The target is a DUF3168 domain-containing protein from Reyranella sp., or possibly one domain of it.

Target sequence: MAEFVPNQLTVRERALAALEQVIRTQPVGDYGFAWDLVVRAPLRDWAYRKQRSLGIFDGRETKRDLHMVRECSLTVALEIKLVVQSSAQPSSEMNAYFGAVQRRLAEDPTLGGLVIDLVETSNDSDVEDENQRHVAGVILYTMKYRHSIKDPRRIV

Starting nanobody, numbered sequentially along the chain: QVQLQESGGGLVQAGGSLRLSCAASGSSISGYIVGWYRQAPGKEREFVAAIGSRGNTSYADSVKGRFTISRDNAKNTVYLQMNSLKPEDTAVYYCAVFDWRRDLEFYWGQGTQVTVSS

Predicted complex (target, then binder):
Amino acid sequence: MAEFVPNQLTVRERALAALEQVIRTQPVGDYGFAWDLVVRAPLRDWAYRKQRSLGIFDGRETKRDLHMVRECSLTVALEIKLVVQSSAQPSSEMNAYFGAVQRRLAEDPTLGGLVIDLVETSNDSDVEDENQRHVAGVILYTMKYRHSIKDPRRIV
Amino acid sequence: QVQLQESGGGLVQAGGSLRLSCAASGSSISGYIVGWYRQAPGKEREFVAAIGSRGNTSYADSVKGRFTISRDNAKNTVYLQMNSLKPEDTAVYYCAVFDWRRDLEFYWGQGTQVTVSS
Repeated sequence: MAEFVPNQLTVRERALAALEQVIRTQPVGDYGFAWDLVVRAPLRDWAYRKQRSLGIFDGRETKRDLHMVRECSLTVALEIKLVVQSSAQPSSEMNAYFGAVQRRLAEDPTLGGLVIDLVETSNDSDVEDENQRHVAGVILYTMKYRHSIKDPRRIV
Repeated sequence: QVQLQESGGGLVQAGGSLRLSCAASGSSISGYIVGWYRQAPGKEREFVAAIGSRGNTSYADSVKGRFTISRDNAKNTVYLQMNSLKPEDTAVYYCAVFDWRRDLEFYWGQGTQVTVSS
């Protein structure tokens, strides 16, 4: 059976792929670090295998039809998992990575024109394991984009 | 499963104020993101405000400076203070809990109507 051909991707999938690429390719000179792992929709229990990992998850989507145009508001969750070193303050560390993501996505909230906007709606964090120094955080974004009612691959 | 009940909606004149409440039952919401969303007739549901477990808040641009979200964990309740109301704030307001640590799902209340007359 032939593999799925990427040029048949929906606007939603192209936007999520662009989002992943933007995060993965942040300039180390400008940001002071690189993510050790950036993954799309990881399997449950994606673990603290690296010091700084980011997962991208599709959430709930709502839709509004404007004539021949379908406008979509997609929730995207960016989950950050950290192994915090030594005596570092966990919340300060997570806040720094939140800031890096916020700054990076603000450089072009249209993802090269694929979406109308990308707006943060909330964030939160928690210590998952004090003994292993595992800290997790999430940033929620609303990604608003449009496609043709007749073909979700067609930007309108 | 958490259950959410909004209250405090009603009819108010432009420039007036209302305070919405979202009472949770079935489980504690103190560790979760809680948000307010609204939906006007013929429009999609849109983000209004959210508060994280650490008390961090965020607001839609259209409501910044006019609305304040807060939480009272002892009462398992989240509030939305709405000041300087405008006719465009007219909508059904929904409370939502986002359980980001378990299933990345929203759990919604039934909504409360806010109507702002000019």

All structures and outcomes here are computed predictions about binding, and none has been measured.

## Round 1: I33P and R102K

In the nanobody's CDR1, I33 rests against the target's S122 and D124, while R102 in CDR3 only grazes the target's R44. Together, I33P and R102K are predicted to be severely damaging, and the starting design remains the incumbent, the best so far.

The variant has no reliable placement on the target. Proline removes a backbone NH and restricts the chain, which may disturb a useful packing position, but the two substitutions cannot be judged separately.

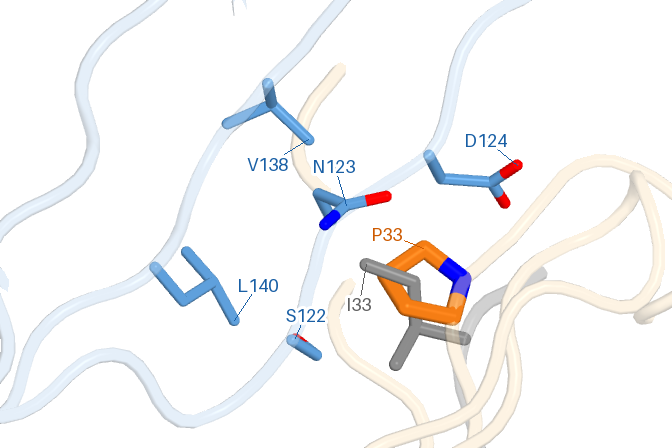
Binder substitution I33P beside target S122, N123, D124, V138 and L140, with the old side chain gray, the new one orange and the target's residues blue. Here and below, any dashes link polar atoms that lie close in one sampled model; some don't hold up in repeat predictions, and the text doesn't count them.

## Round 2: A50T

A50T enlarges a CDR2 residue that lies just within reach of the target's T121 and S122. The change is predicted to be harmless but brings no clear gain, so it is not kept.

T50 hydrogen-bonds to the backbone of target T121, and both packs against and hydrogen-bonds to S122. Meanwhile the binder's S58 loses its own bond to the T121 backbone. One polar contact seems largely to replace another.

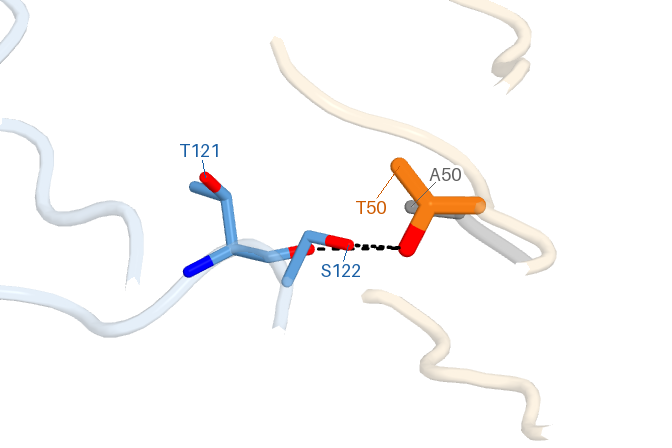
Binder substitution A50T with target T121 and S122.

## Round 3: Y32F and L104V

Y32F removes the hydroxyl from a CDR1 residue that brushes the target's D124. L104V shortens a CDR3 residue that leans on the target's F57. The pair is computed to be unfavorable, and the incumbent stands.

No trustworthy pose emerges. Valine may be too short to reach F57 well, though it is not tested alone.

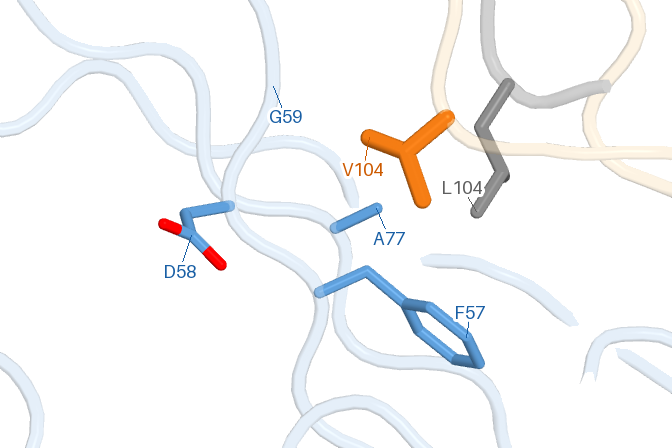
Binder substitution L104V near target F57, D58, G59 and A77.

## Round 4: F98L and R101Y

Both substitutions fall in CDR3, where F98 packs against the target's L140 and R101 lies along the target's D126, forming a salt bridge with it. F98L with R101Y is predicted to be very harmful and is discarded.

The binding geometry becomes uncertain. Leucine offers less nonpolar surface than phenylalanine, and tyrosine cannot pair charges with aspartate, so either loss could be responsible.

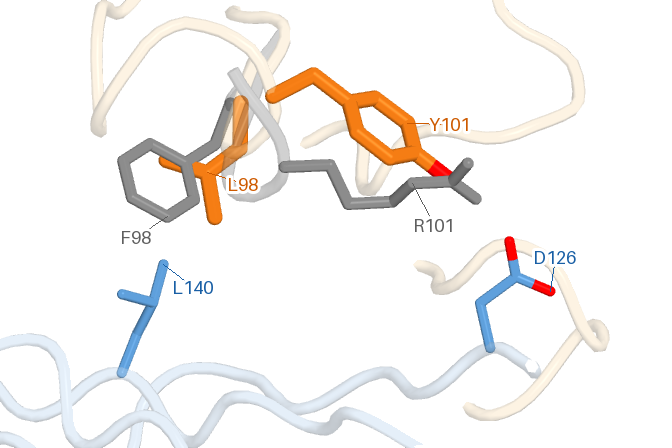
Binder substitutions F98L and R101Y with target D126 and L140, the variant overlaid on the earlier design's pose.

## Round 5: G52W and E105L

G52 in CDR2 makes glancing contact with the target's N123 and D124, as E105 in CDR3 does with the target's R60. The combination of G52W and E105L is computed to be strongly unfavorable, leaving the incumbent in place.

The model cannot settle on a complex. A bulky indole may crowd the target's strand, and leucine gives up a negative charge near an arginine.

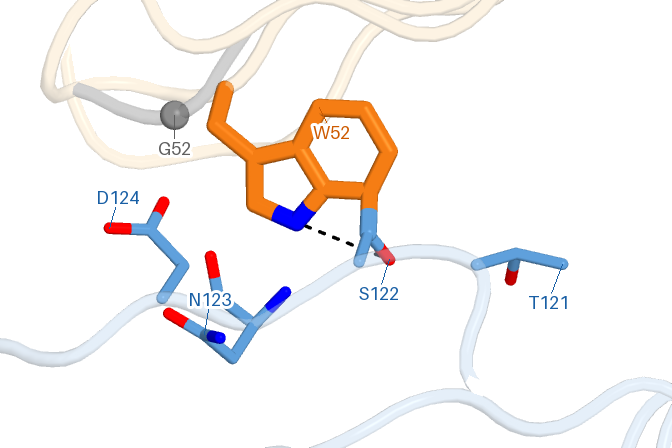
Binder substitution G52W beside target T121, S122, N123 and D124.

## Round 6: Y32R, S53N, W100M and L104A

Y32R and L104A alter the binder's light touch on target D124 and its packing on target F57. S53N replaces a CDR2 serine that hydrogen-bonds to D124 through both backbone and side chain. W100M replaces a CDR3 tryptophan spread across the target's D124 to D126 and A136 to V138. The set is predicted to be highly damaging and is dropped.

There is no dependable pose to inspect. Flexible methionine is probably a poor substitute for a broad ring covering two strands, but any of the substitutions may contribute.

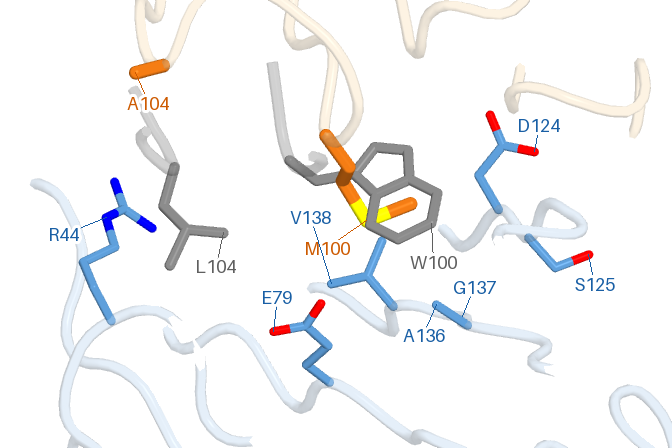
Binder substitutions W100M and L104A with target R44, E79, D124, S125, A136, G137 and V138, the variant overlaid on the earlier design's pose.

## Round 7: R54D and L104I

R54D reverses the charge of a CDR2 residue at the fringe of the target's S91, D124 and S125. L104I moves the branch point of the side chain resting on target F57. The predicted effect is very harmful, and neither is carried forward.

The variant's position on the target is unresolved. An aspartate near D124 would plausibly be repelled, although the isoleucine may also matter.

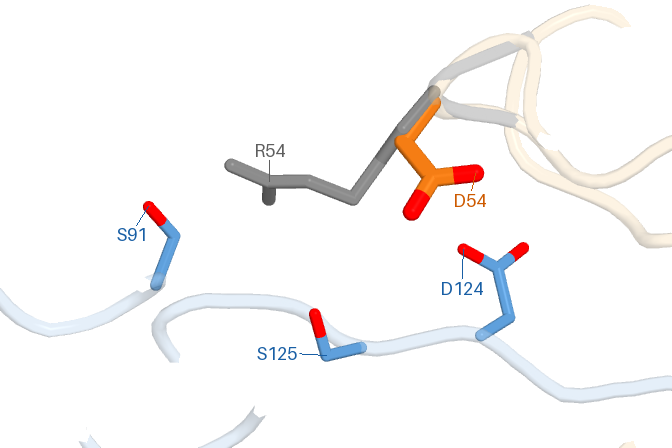
Binder substitution R54D with target S91, D124 and S125, the variant overlaid on the earlier design's pose.

## Round 8: L104R

L104R, on its own, puts a long, positively charged side chain in place of the leucine against target F57. It is predicted to be highly advantageous, and the variant becomes the incumbent.

R104 keeps the packing on F57 and adds a salt bridge to the target's E79, while the binder's W100 loses contact with target D126. Arginine appears to serve two purposes here, offering surface to the aromatic ring and a charged tip to the acid. Valine, alanine and isoleucine, each tried alongside other changes, could not form that bridge.

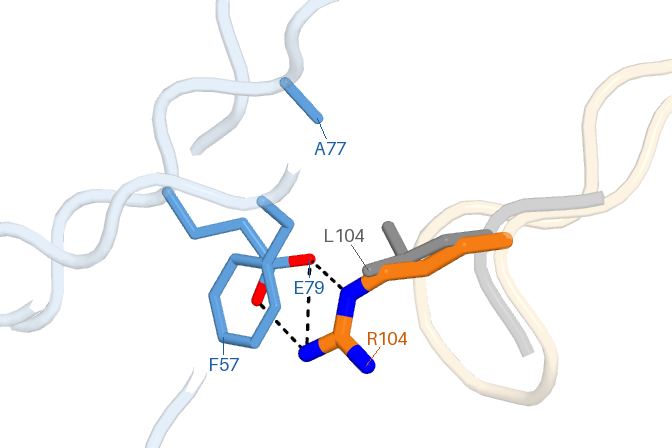
Binder substitution L104R with target F57, A77 and E79.

## Round 9: S53Y and E105L

In the new incumbent, S53 still hydrogen-bonds to target D124, and E105 now forms a salt bridge with target R60. S53Y and E105L together are computed to be deeply unfavorable, so both original residues stay.

No convincing complex is found. Tyrosine would hold its hydroxyl far from where serine does, and leucine cannot maintain the salt bridge. E105L has now appeared in two poor variants, though never alone.

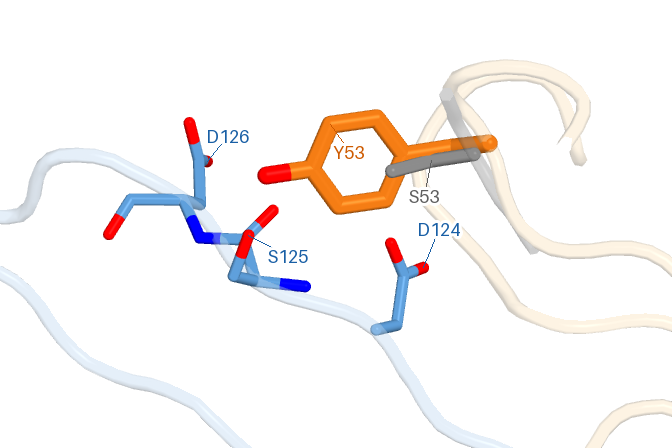
Binder substitution S53Y with target D124, S125 and D126, the variant overlaid on the earlier design's pose.

## Round 10: I33Y

I33Y introduces an aromatic ring where isoleucine nestles against the target's S122 and D124. This single change is predicted to be severely damaging and is not retained.

The model gives no firm pose, but here the loss belongs to one substitution. Taken with the earlier proline variant, it suggests a space fitted to isoleucine's shape, with little room for a long ring.

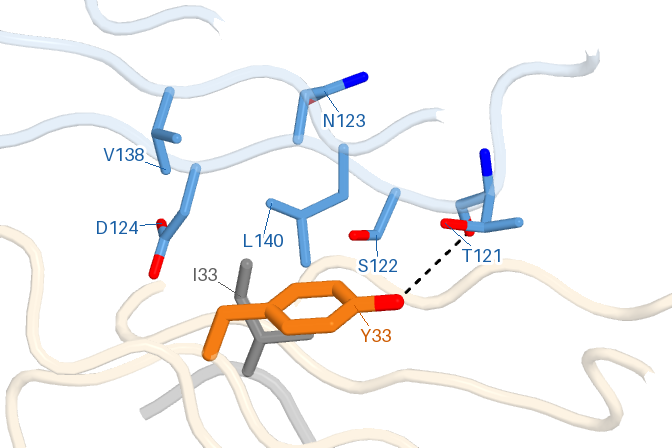
Binder substitution I33Y among target T121, S122, N123, D124, V138 and L140.

## Round 11: G52I

G52I adds a branched hydrocarbon side chain where glycine only skims the target's N123 and D124. Predicted binding suffers greatly from this harmful change, and the incumbent is unchanged.

Again the placement is unreliable. Like tryptophan, isoleucine may press nonpolar bulk against a polar strand without satisfying its hydrogen-bonding groups. Its branching close to the backbone could also strain the loop.

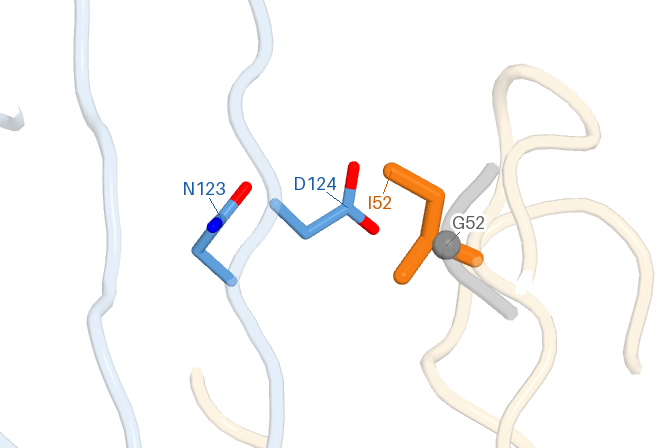
Binder substitution G52I beside target N123 and D124.

## Round 12: R54I and F98S

The incumbent's R54 forms a salt bridge with target D124 and a hydrogen bond with target S125, and its F98 covers target L140. R54I plus F98S is computed to be strongly unfavorable and is set aside.

The variant lacks a credible pose. Each substitution removes chemistry that matches its partner, a positive charge beside an acid and a ring beside a leucine, so the cost may be shared.

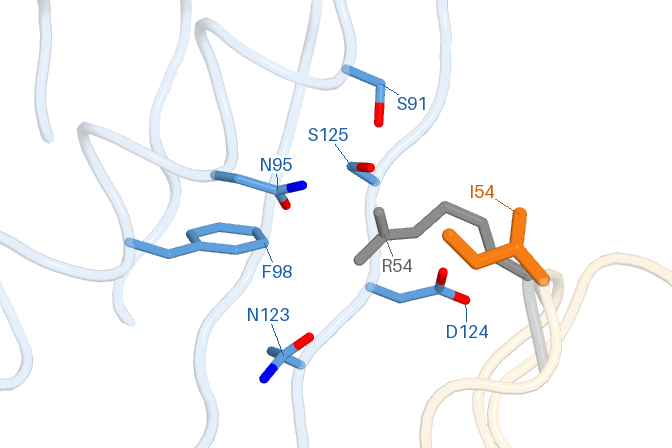
Binder substitution R54I with the target's S91, N95, F98, N123, D124 and S125, the variant overlaid on the earlier design's pose.

## Round 13: G52N and R54K

G52N gives an amide to the CDR2 position that skims target N123 and D124. R54K exchanges one basic residue for another at the contact with target D124 and S125. The pair is predicted to be helpful, and both substitutions enter the incumbent.

N52 hydrogen-bonds to the N123 backbone and packs against D124. K54 preserves the salt bridge and the bond to S125, and adds a bond to the S125 backbone. The binder's N56 gives up its hydrogen bonds to N123. Position 52 can therefore hold a side chain, apparently if it is compact and polar, though the gain cannot be divided between the two changes.

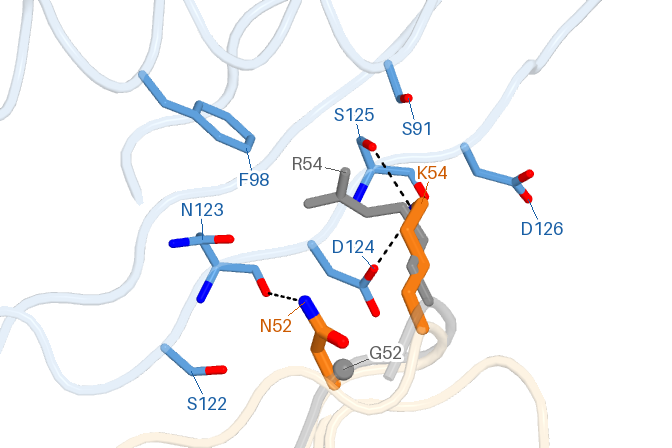
Binder substitutions R54K and G52N with the target's S91, F98 and S122 through D126.

## Round 14: S53K and S58D

S53K replaces the serine bonded to target D124, and S58D replaces the CDR2 serine bonded to the backbone of target T121. Together they are predicted to be very damaging, and the incumbent holds.

K53 looks well connected: it keeps the backbone bond to D124, packs against D124 and D126, bonds to the S125 backbone and forms a salt bridge with D126. However, the serine hydroxyl's bond is gone, the binder's K54 loses its D124 bridge and S125 backbone bond, and its W100 loses contact with D124. D58 touches T121 without the hydrogen bond and sits close to the target's like-charged E120. Disrupted neighbors and repulsion probably outweigh the new salt bridge.

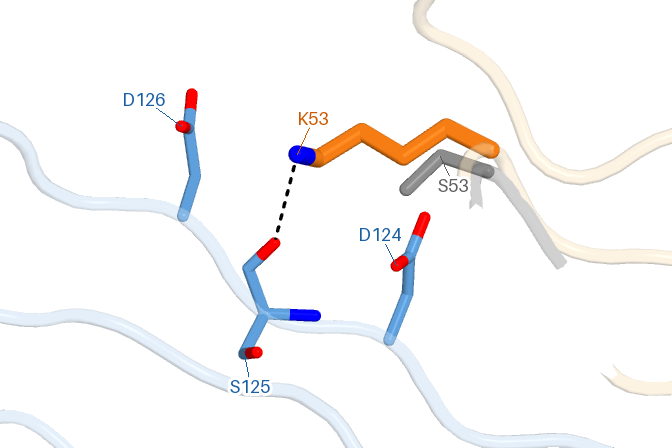
Binder substitution S53K with target D124, S125 and D126.

## Round 15: Y32F, S58N, D103T and F106D

Y32F revisits the residue grazing target D124, and S58N the one bonded to the target's T121 backbone. In CDR3, D103T changes a residue with no steady target contact, while F106D replaces a ring lying on target T75. The combination is computed to be favorable and becomes the incumbent.

D106 packs against the target's R60 and forms a salt bridge with it. N58 keeps the T121 backbone bond without bringing a charge near E120. Neither F32 nor T103 touches the target consistently. Elsewhere, the binder's I33, E44 and W100 gain packing on target L140, R64 and D126, respectively. The new charge pair is a plausible source of the gain, but no variant isolates it. Y32F is evidently acceptable in this setting, which hints that L104V was the liability in round 3.

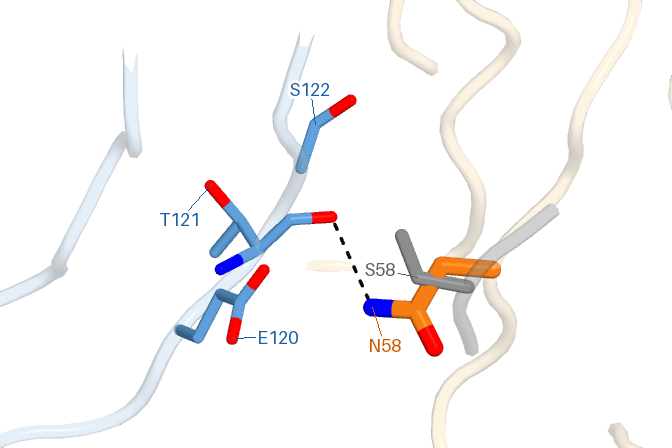
Binder substitution S58N with target E120, T121 and S122.

## The resulting design

The round 15 variant is the best overall, carrying Y32F, G52N, R54K, S58N, D103T, L104R and F106D. Its interface is modelled with confidence, and its predicted binding is far better than that of the starting nanobody.

Final sequence: QVQLQESGGGLVQAGGSLRLSCAASGSSISGFIVGWYRQAPGKEREFVAAINSKGNTNYADSVKGRFTISRDNAKNTVYLQMNSLKPEDTAVYYCAVFDWRRTREDYWGQGTQVTVSS

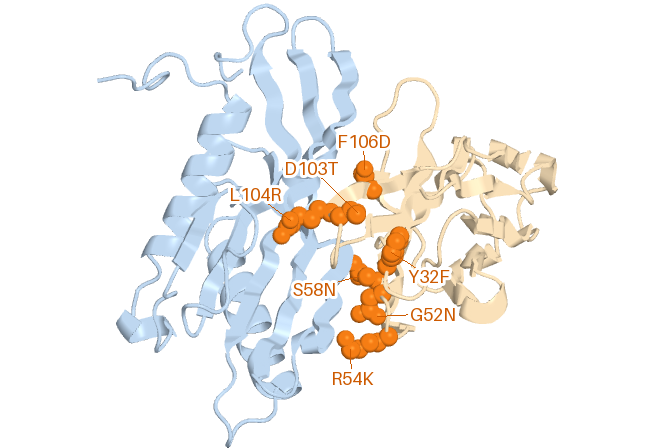
The whole final complex, with the target pale blue, the binder pale orange and the side chains that differ from the start shown as orange spheres.

## What this target wants

The predictions favor a binder that follows the target's strand from T121 to D126 with polar CDR2 side chains. That means a small hydroxyl at 53 and a positive charge at 54 for target D124, with neutral hydrogen-bonding residues such as N52 and N58 for the exposed backbone.

They also favor keeping the binder's nonpolar contacts: I33 against target S122, D124 and L140, F98 against L140, and W100 across D124 to D126 and A136 to V138. In the framework, F47 rests on target T121 and W108 on R60, and E44 pairs with K144 despite lying near E71. These framework positions were never varied.

Around that core, the predictions reward complementary charge. The clearest case is the binder's R104, which meets both F57 and E79 on the target. Its R101 pairs with target D126 and E128, and its D106 with R60.

The predictions argue most directly against tyrosine at binder position 33 and isoleucine at 52. Combined substitutions also warn against larger residues at 53, smaller ones at 98 and 100, acids at 54 or 58, and removing the charge at 101 or 105. A new contact appears worthwhile only when it outweighs whatever it displaces.